Student: The target is the DUF4031 domain-containing protein from Micrococcales: MTVYVDNAYIPAKVRSGSFVHDSRWCHMTADSTEELITFAVGLGLQPKYIQHRGTWKEHFDVTESKRRLAVTKGAVEVSYRDHVMAMAQRRTTDSGTKDKKSVEPQTPQ
The starting binder is a nanobody, numbered straight along its chain: QVQLQESGGGLVQAGGSLRLSCAASGSLSSDYAMGWYRQAPGKQREFVAISYQTLTYKAGSVKGRFTISRDNAKNTVYLQMNSLEPEDTAVYYCNVTQGDVQYWGQGTQVTVSA

Predicted complex (target, then binder):
């Protein structure tokens, strides 16, 4: 089982009771939904916060502190750019890829 | 342009193994992904596995049975397929993605008999 966390550090506001805190969020992925959820539960995340379950975009959003904990528990650090590129390759269909061109093989002359 | 040469497909009994190879050549950048997809008759082409930088992903349906590996010096990706099931029968396609462009191989047939 391999779990990945990136370095996106996307700014967001998080509500904690009557306080609103600035935080930065990264993405966490794994090979399968089961592995991802199991690892996330081990970090204290609720399974219901999984994003895009069952699709190629499947991930958890994690705060900086949960990211650090994930790394301590064996998650592999990757760049945001590499993470997004790799996730995109998990598409089942190529018909609607907006940002990619597809080149099929040509018949030789 | 990028050319892909796939090999290693064939007919195998359930429980058997095959190893697919795909060598890429042509105008490759220093930063590209290689992977495998498959298409059974009447179905969409589905993701099987990808290797990019330090990341590898596998589809849940092949987890524990298939292993992707890559030899960057040869621009070659491999798919080791173990414990094959009849449901793995498909044409397997190699893919290279660099920048905004995906390149596809011609496909290699894998047939798993009961």
């Amino acid at each position: 089982m391999t779990v990945y966390v990136d370095n996106a550090y996307i700014p967001a506001k998080v509500r904690s009771g009557s306080f609103v805190h600035d935080s930065r969020w990264c993405h966490m992925t794994a090979d399968s939904t089961e592995e991802l959820i199991t690892f996330a539960v081990g970090l204290g995340l609720q399974p219901k916060y999984i994003q895009h379950r069952g699709t190629w975009k499947e991930h958890f959003d994690v705060t900086e502190s949960k990211r650090r904990l994930a790394v301590t528990k064996g998650a592999v650090e990757v760049s945001y750019r590499d993470h997004v590129m790799a996730m995109a390759q998990r598409r089942t269909t190529d018909s609607g890829t907006k940002d990619k061109k597809s080149v099929e093989p040509q018949t030789p002359q | 342009q990028v050319q892909l040469q796939e090999s290693g497909g064939g007919l195998v009994q359930a429980g058997g193994s095959l190893r697919l190879s795909c060598a890429a050549s042509g105008s490759l950048s220093s930063d590209y992904a290689m992977g495998w997809y498959r298409q059974a008759p009447g179905k969409q082409r589905e993701f099987v596995a990808i290797s990019y930088q330090t990341l590898t992903y596998k589809a849940g349906s092949v987890k524990g049975r298939f292993t992707i590996s890559r030899d960057n010096a040869k621009n070659t990706v491999y798919l080791q397929m173990n414990s094959l099931e009849p449901e793995d029968t498909a044409v397997y396609y190699c893919n290279v993605t660099q920048g905004d462009v995906q390149y596809w191989g011609q496909g290699t047939q894998v047939t798993v008999s009961a």

Tutor: Structures and outcomes here are all computed: each verdict on binding reflects how favorably a structure prediction model rates that variant's interface, not a measurement.

Student: The first edit is L55I, in CDR2. L55 packs against the target's Y4, V78, D82, H83 and A86. Any binding benefit from it?

Tutor: Yes, a predicted benefit, so L55I is carried forward into the template. I55 touches the same five target residues, so the contact list doesn't explain the gain. Perhaps isoleucine's branched shape simply fills this mostly greasy spot a little better.

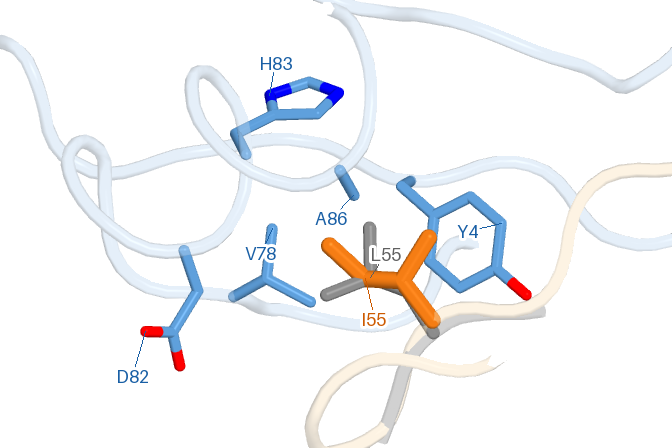
L55I in close-up, with the old side chain gray, the new one orange and target residues Y4, V78, D82, H83 and A86 blue. Throughout, dashed lines are the polar contacts of just the one model drawn; the text goes by what most predictions agree on, which may be fewer bonds.

Student: Next is Y52N+Y57I, both in CDR2. Y52 packs on the target's D82, M85 and A86. Y57 packs on Y4, T29, A86, M87 and R90, and hydrogen-bonds to T29 and H83. Is this variant a stronger or weaker binder than the template?

Tutor: Weaker, by a large predicted margin, so the template stays as it was. The model no longer settles on a placement for either new residue. Both edits remove an aromatic ring, which probably costs packing, but this pair can't show which loss matters more.

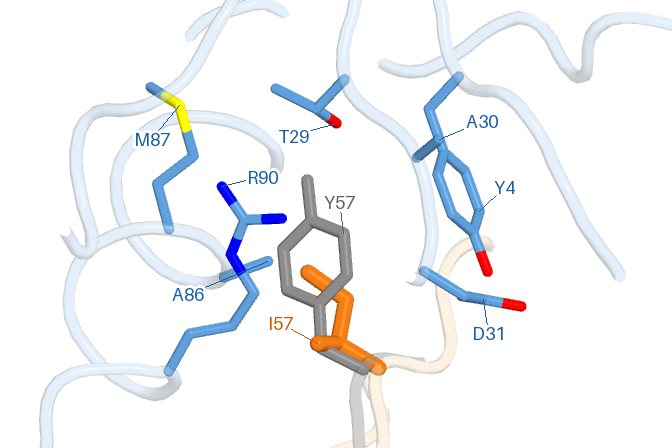
Y57I in close-up, with target residues Y4, T29, A30, D31, A86, M87 and R90.

Student: Hey, Q102D in CDR3: good idea or bad idea for binding? Q102 packs on the target's K100, and its backbone pairs with the backbones of K101 and V103.

Tutor: Bad idea; predicted binding drops sharply, and the template is unchanged. D102 has no reliable placement. The contacts don't explain why: a negative charge near lysines might even have been expected to help. All we can infer is that the shorter, charged side chain doesn't suit this spot.

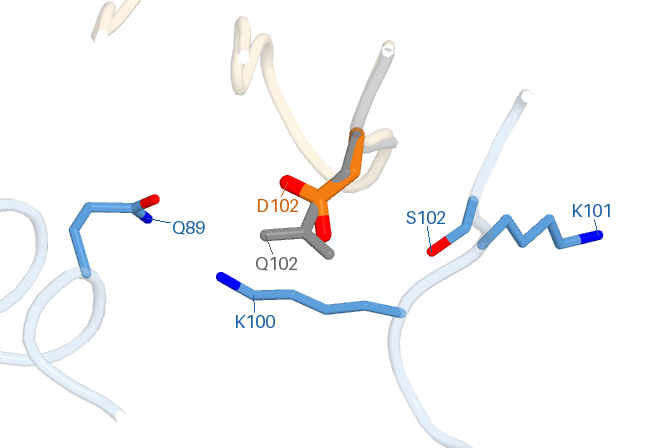
Q102D laid onto the template's pose, with target residues Q89, K100, K101 and S102.

Student: Now I50N, in CDR2. I50 packs on the target's Q89. Following that edit, how does the binder compare with the template in its binding to the target?

Tutor: It is predicted to bind comparably, so the template keeps I50. N50 still packs on Q89 and adds hydrogen bonds to Q89 and to the backbone of A86. The binder's N95 also gains a hydrogen bond to Q89, while its A33 loses its packing there. The new polar contacts probably just offset what is lost.

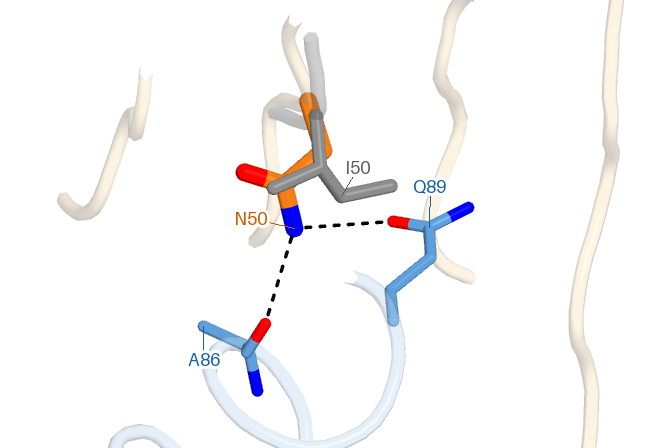
I50N in close-up, with target residues A86 and Q89.

Student: Then T54I+I55K, neighbors in CDR2. T54 only grazes the target's Y4 and V78, while I55 packs on Y4, V78, D82, H83 and A86. Would this variant outcompete the template for the target?

Tutor: No, it would plausibly lose, with a far worse prediction. The template stands. Neither new side chain finds a dependable position. Lysine's charge is likely a poor match for nonpolar neighbors such as V78 and A86, though the pair leaves T54I's share unknown.

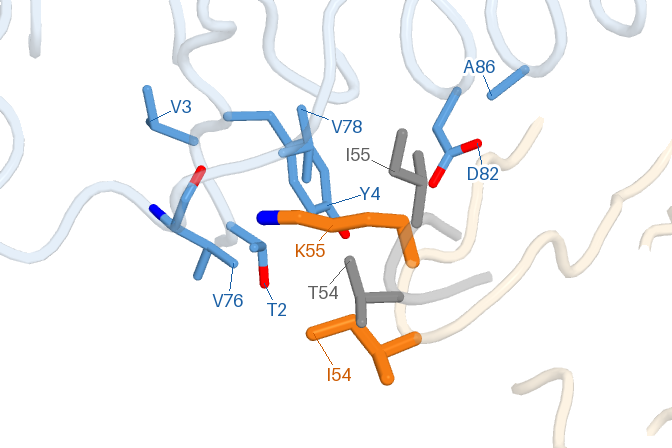
T54I+I55K laid onto the template's pose, with target residues T2, V3, Y4, V76, V78, D82 and A86.

Student: Y52I comes alone this time. Y52 packs on the target's D82, M85 and A86. Any binding benefit?

Tutor: None. It's a liability, and a large one by prediction, so Y52 stays. The model can't place I52 with confidence. Isoleucine is greasy enough, but it is smaller than tyrosine and has no aromatic ring, which is the likely problem.

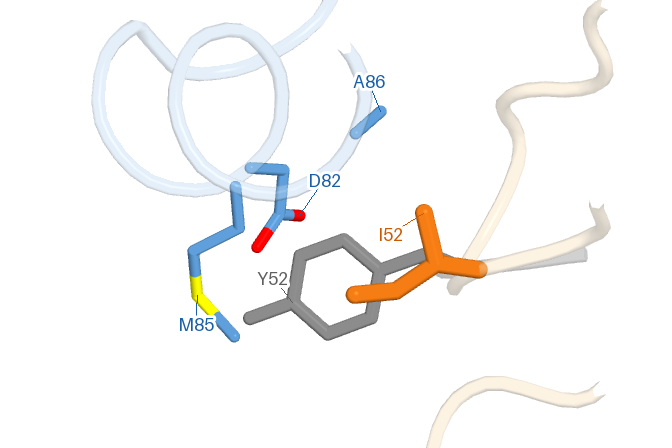
Y52I in close-up, with target residues D82, M85 and A86.

Student: The next design is Y52F+N95G. Y52, in CDR2, packs on the target's D82, M85 and A86; N95, in CDR3, has only a glancing contact with Q89. Is it a stronger or weaker binder than the template?

Tutor: Stronger, by prediction, and both edits join the template. F52 keeps the ring and the same three contacts, while G95 has no lasting contact with the target. The contacts don't account for the gain, and the edits came together, so neither can claim it.

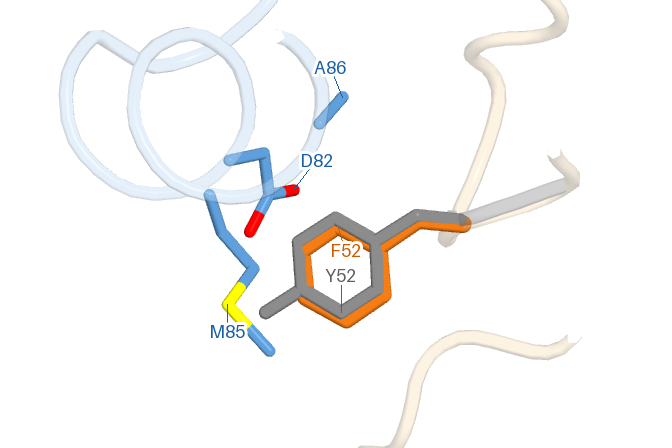
Y52F in close-up, with target residues D82, M85 and A86.

Student: Hey, I50W+D100W: good idea or bad idea for binding? I50, in CDR2, packs on the target's Q89. D100, in CDR3, pairs backbone to backbone with K101.

Tutor: Bad idea; predicted binding falls a long way, and the template holds. Neither tryptophan gets a trustworthy placement. Both are much bulkier than the residues they replace, so crowding is a fair guess, but the design can't tell us at which position.

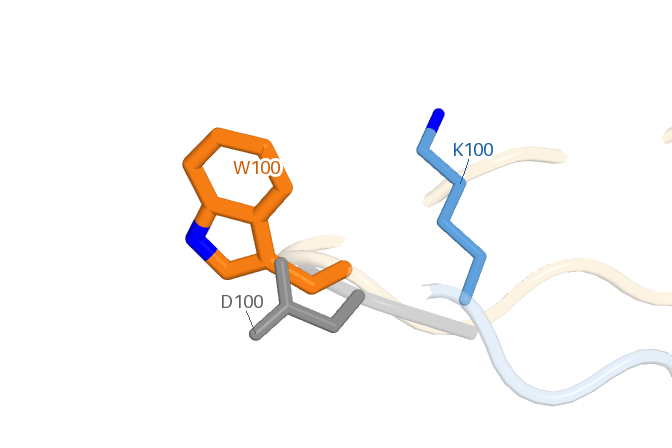
D100W laid onto the template's pose, with target residue K100.

Student: Back to CDR2 with Y57H. Y57 packs on the target's Y4, T29, A30, A86, M87 and R90 and hydrogen-bonds to T29 and H83. Following this edit, how does the binder compare with the template?

Tutor: It is predicted to bind far worse, so Y57 remains. H57 has no settled pose. Histidine is aromatic and polar, but it is smaller and lacks tyrosine's hydroxyl, so it probably can't replace both the broad packing and the hydrogen bonds.

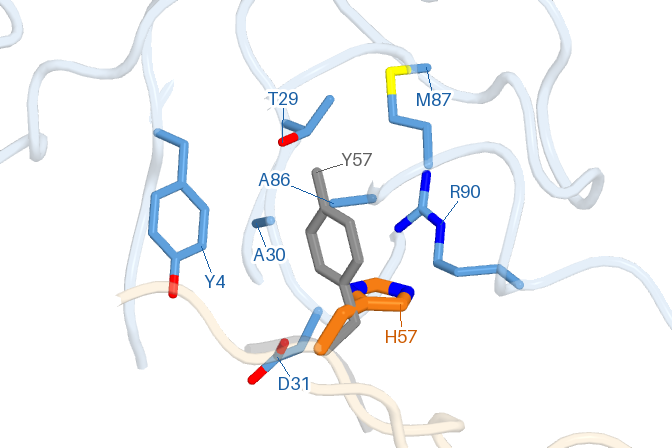
Y57H laid onto the template's pose, with target residues Y4, T29, A30, D31, A86, M87 and R90.

Student: D31V+K58Y is next. The binder's D31, in CDR1, lies near the target's R81 with little real contact. K58, in CDR2, makes a backbone hydrogen bond to the target's own D31. Would this variant outcompete the template?

Tutor: No, it would plausibly lose badly, and the template is kept. The binder's pose shifts, neither new residue holds a steady contact with the target, and the binder's K63 stops packing on E35. V31 also gives up a negative charge near R81, which may hurt, but the two edits can't be separated.

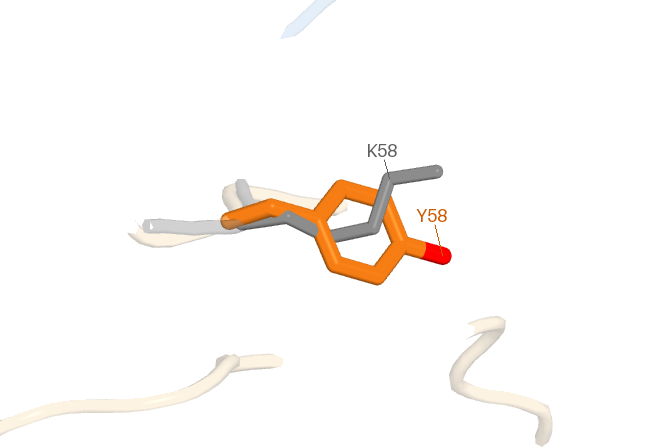
K58Y with the template laid onto the new pose; no target residue is close enough to be drawn.

Student: Now F52L+Q53L, side by side in CDR2. F52 packs on the target's D82, M85 and A86, and Q53 packs on D82. Any binding benefit?

Tutor: None; the pair is a serious liability in the prediction, and the template doesn't change. L52 keeps M85 and A86 but lets go of D82, which L53 still touches. Elsewhere, the binder's F47 loses its packing on Q89 and K58 its backbone bond to D31. Losing the ring at 52 may contribute, though Q53L could too.

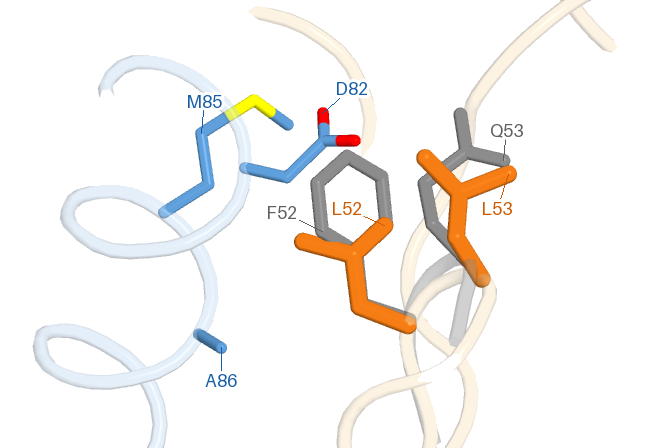
F52L+Q53L in close-up, with target residues D82, M85 and A86.

Student: Y57R is another single edit. Y57 has the same contacts as before: packing on the target's Y4, T29, A30, A86, M87 and R90, plus hydrogen bonds to T29 and H83. Is the variant stronger or weaker than the template?

Tutor: Weaker, and much so by prediction; Y57 stays. The model gives R57 no confident position. Arginine lacks the ring and brings a positive charge close to the target's R90, which probably repels it.

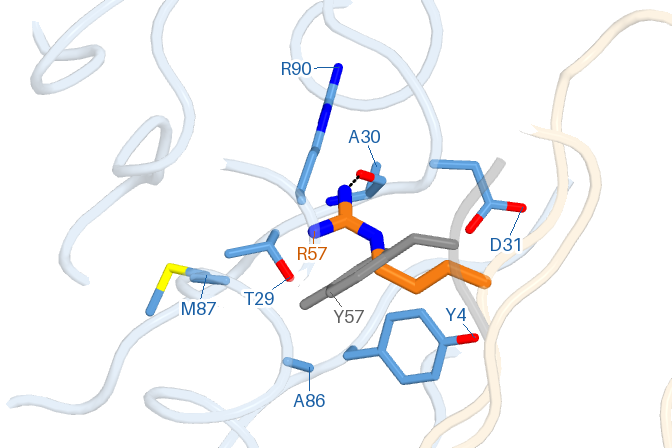
Y57R in close-up, with target residues Y4, T29, A30, D31, A86, M87 and R90.

Student: Hey, F52Y+K58P in CDR2: good idea or bad idea? F52 packs on the target's D82, M85 and A86, and K58 makes its backbone hydrogen bond to D31.

Tutor: Bad idea; binding is predicted to drop steeply, so the template is untouched. Y52 keeps all three packing contacts and adds a hydrogen bond to R81. P58 packs on D31, but the backbone hydrogen bond is gone. That loss may outweigh the gain at R81, though the pairing leaves it uncertain.

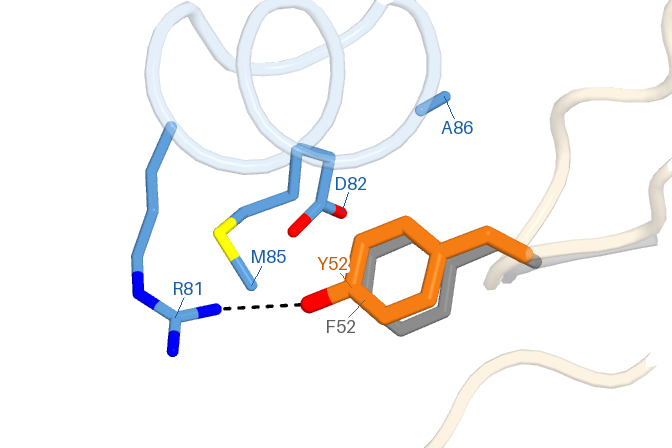
F52Y in close-up, with target residues R81, D82, M85 and A86.

Student: Next, Y57F+K58V. Y57 has its wide packing and its hydrogen bonds to the target's T29 and H83; K58 has its backbone bond to D31. How does this binder compare with the template?

Tutor: It is expected to bind far worse, and the template carries on. Neither residue is placed with confidence. F57 keeps the ring but has no hydroxyl, so it can't make tyrosine's hydrogen bonds. That is a likely cost, with K58V's part unresolved.

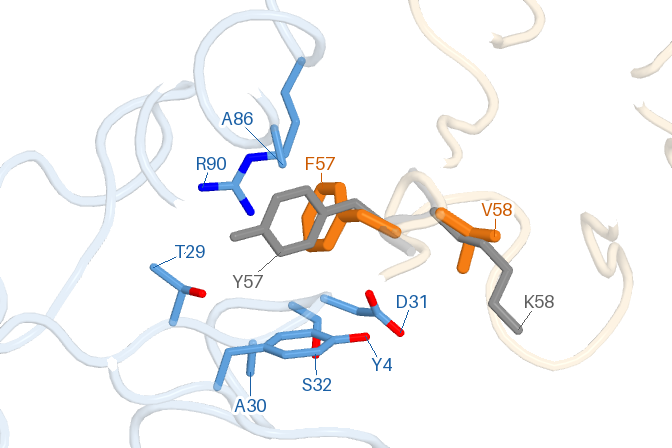
Y57F+K58V laid onto the template's pose, with target residues Y4, T29, A30, D31, S32, A86 and R90.

Student: I55L+T97S puts leucine back at 55. I55 packs on the target's Y4, V78, D82, H83 and A86. T97, in CDR3, packs on M85 and Q89 and hydrogen-bonds to Q89. Would this variant outcompete the template?

Tutor: Plausibly not; it would lose by a wide margin, and I55 and T97 stay. Neither replacement has a firm placement. Leucine was already predicted to be the lesser choice at 55, but serine is also smaller than threonine and may pack less well. The split between them is unknown.

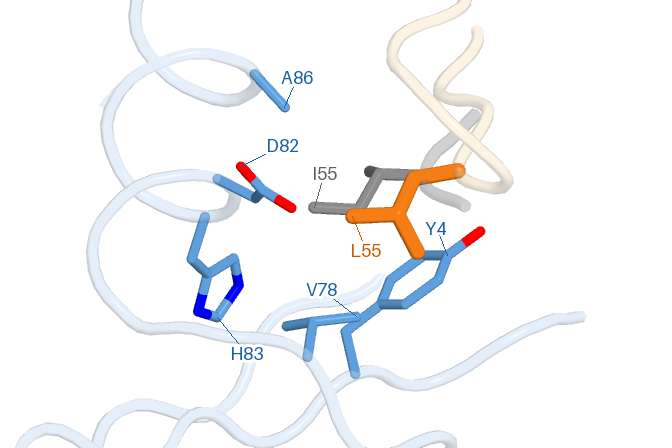
I55L laid onto the template's pose, with target residues Y4, V78, D82, H83 and A86.

Student: What about T56S+D100S? T56, in CDR2, makes a backbone hydrogen bond to the target's Y4, and D100, in CDR3, pairs backbone to backbone with K101. Any binding benefit?

Tutor: No benefit, no harm, by prediction, so the template is retained. S56 keeps the bond to Y4, which comes from the backbone and so needn't depend on the side chain. S100 merely brushes K100 and K101, which suggests D100's contact is not critical.

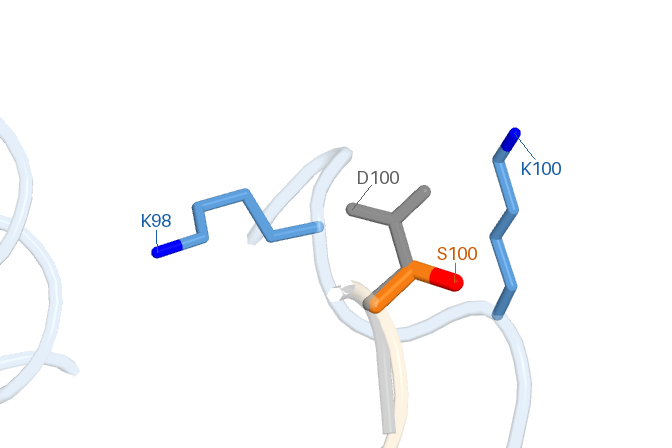
D100S in close-up, with target residues K98 and K100.

Student: K58Y+Q102D pairs CDR2 with CDR3. K58 has its backbone bond to the target's D31, and Q102 its backbone pairing with K101 and V103. Stronger or weaker than the template?

Tutor: Weaker, far weaker in the prediction, and the template stays put. Neither new residue is confidently positioned. Q102D alone was already predicted to be very damaging, so it could account for the drop, and K58Y's own effect stays hidden.

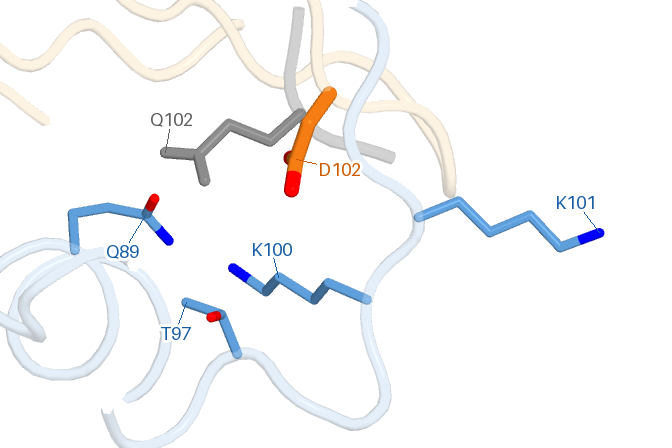
Q102D laid onto the template's pose, with target residues Q89, T97, K100 and K101.

Student: Hey, T97F+Y103N, both in CDR3: good idea or bad idea? T97 packs on the target's M85 and Q89 and hydrogen-bonds to Q89, while Y103 packs on V103.

Tutor: Bad idea; predicted binding collapses, and the template remains. The model can't place either side chain reliably. Phenylalanine can't make threonine's hydrogen bond, and asparagine offers V103 less greasy surface. Either could matter.

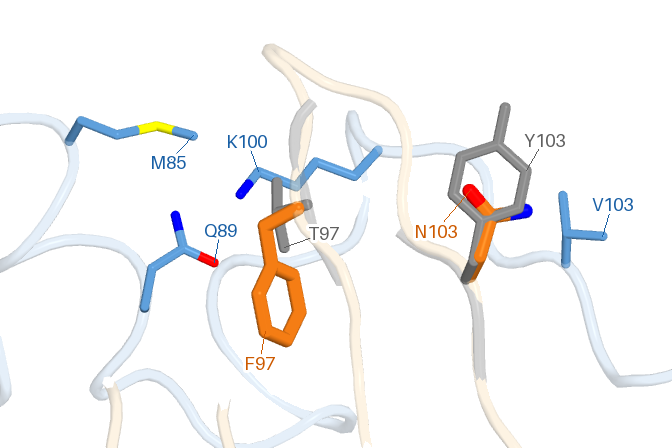
T97F+Y103N laid onto the template's pose, with target residues M85, Q89, K100 and V103.

Student: And A33N, in CDR1? A33 packs on the target's Q89. Following that edit, how does the binder compare with the template?

Tutor: It is predicted to bind far worse, so A33 stays. N33 still packs on Q89, and the binder's I50 gains packing on A86. But F47 loses its packing on Q89, and K58 its backbone bond to D31. Asparagine is larger than alanine, so it may be disturbing its neighbors.

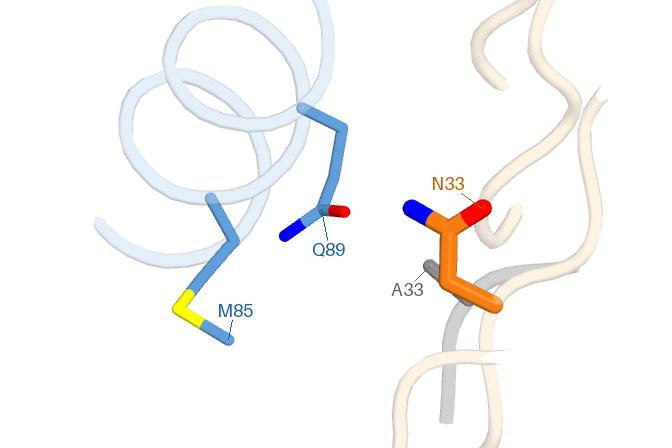
A33N in close-up, with target residues M85 and Q89.

Student: So which design ends up as the best?

Tutor: The template with L55I, Y52F and N95G, predicted to bind far better than the starting design: QVQLQESGGGLVQAGGSLRLSCAASGSLSSDYAMGWYRQAPGKQREFVAISFQTITYKAGSVKGRFTISRDNAKNTVYLQMNSLEPEDTAVYYCGVTQGDVQYWGQGTQVTVSA

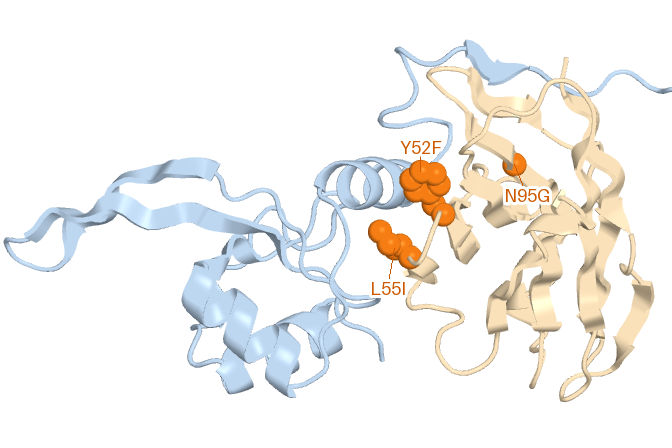
The whole final complex, with the target pale blue, the binder pale orange and the side chains that differ from the start as orange spheres.

Student: What does this target want from a binder, then?

Tutor: The predictions favor a CDR2 that lies against the target's Y4, T29, D82, H83, M85 and A86. Position 57 wants tyrosine, ring and hydroxyl together: histidine and arginine each fail alone, and isoleucine and phenylalanine fail in pairs. Position 52 wants an aromatic ring. Isoleucine fails there alone, while phenylalanine is in the best design, though its edge over tyrosine is unproven because N95G came with it. Position 55 favors isoleucine over leucine, and lysine looks risky.

Around Q89, keep 33 small. Position 50 accepts isoleucine or asparagine, but tryptophan is doubtful. T97 is best left alone, although both of its replacements were tested with partners.

Along the target's K101 to V103 strand, keep Q102, since aspartate fails even alone. Y103 is probably worth keeping too. Serine seems acceptable at 56 and 100. Be wary of changing K58: every design that does so falls far behind, but always with a second edit aboard. Above all, avoid giving up the rings at 52 and 57, or putting a positive charge at 57 near R90.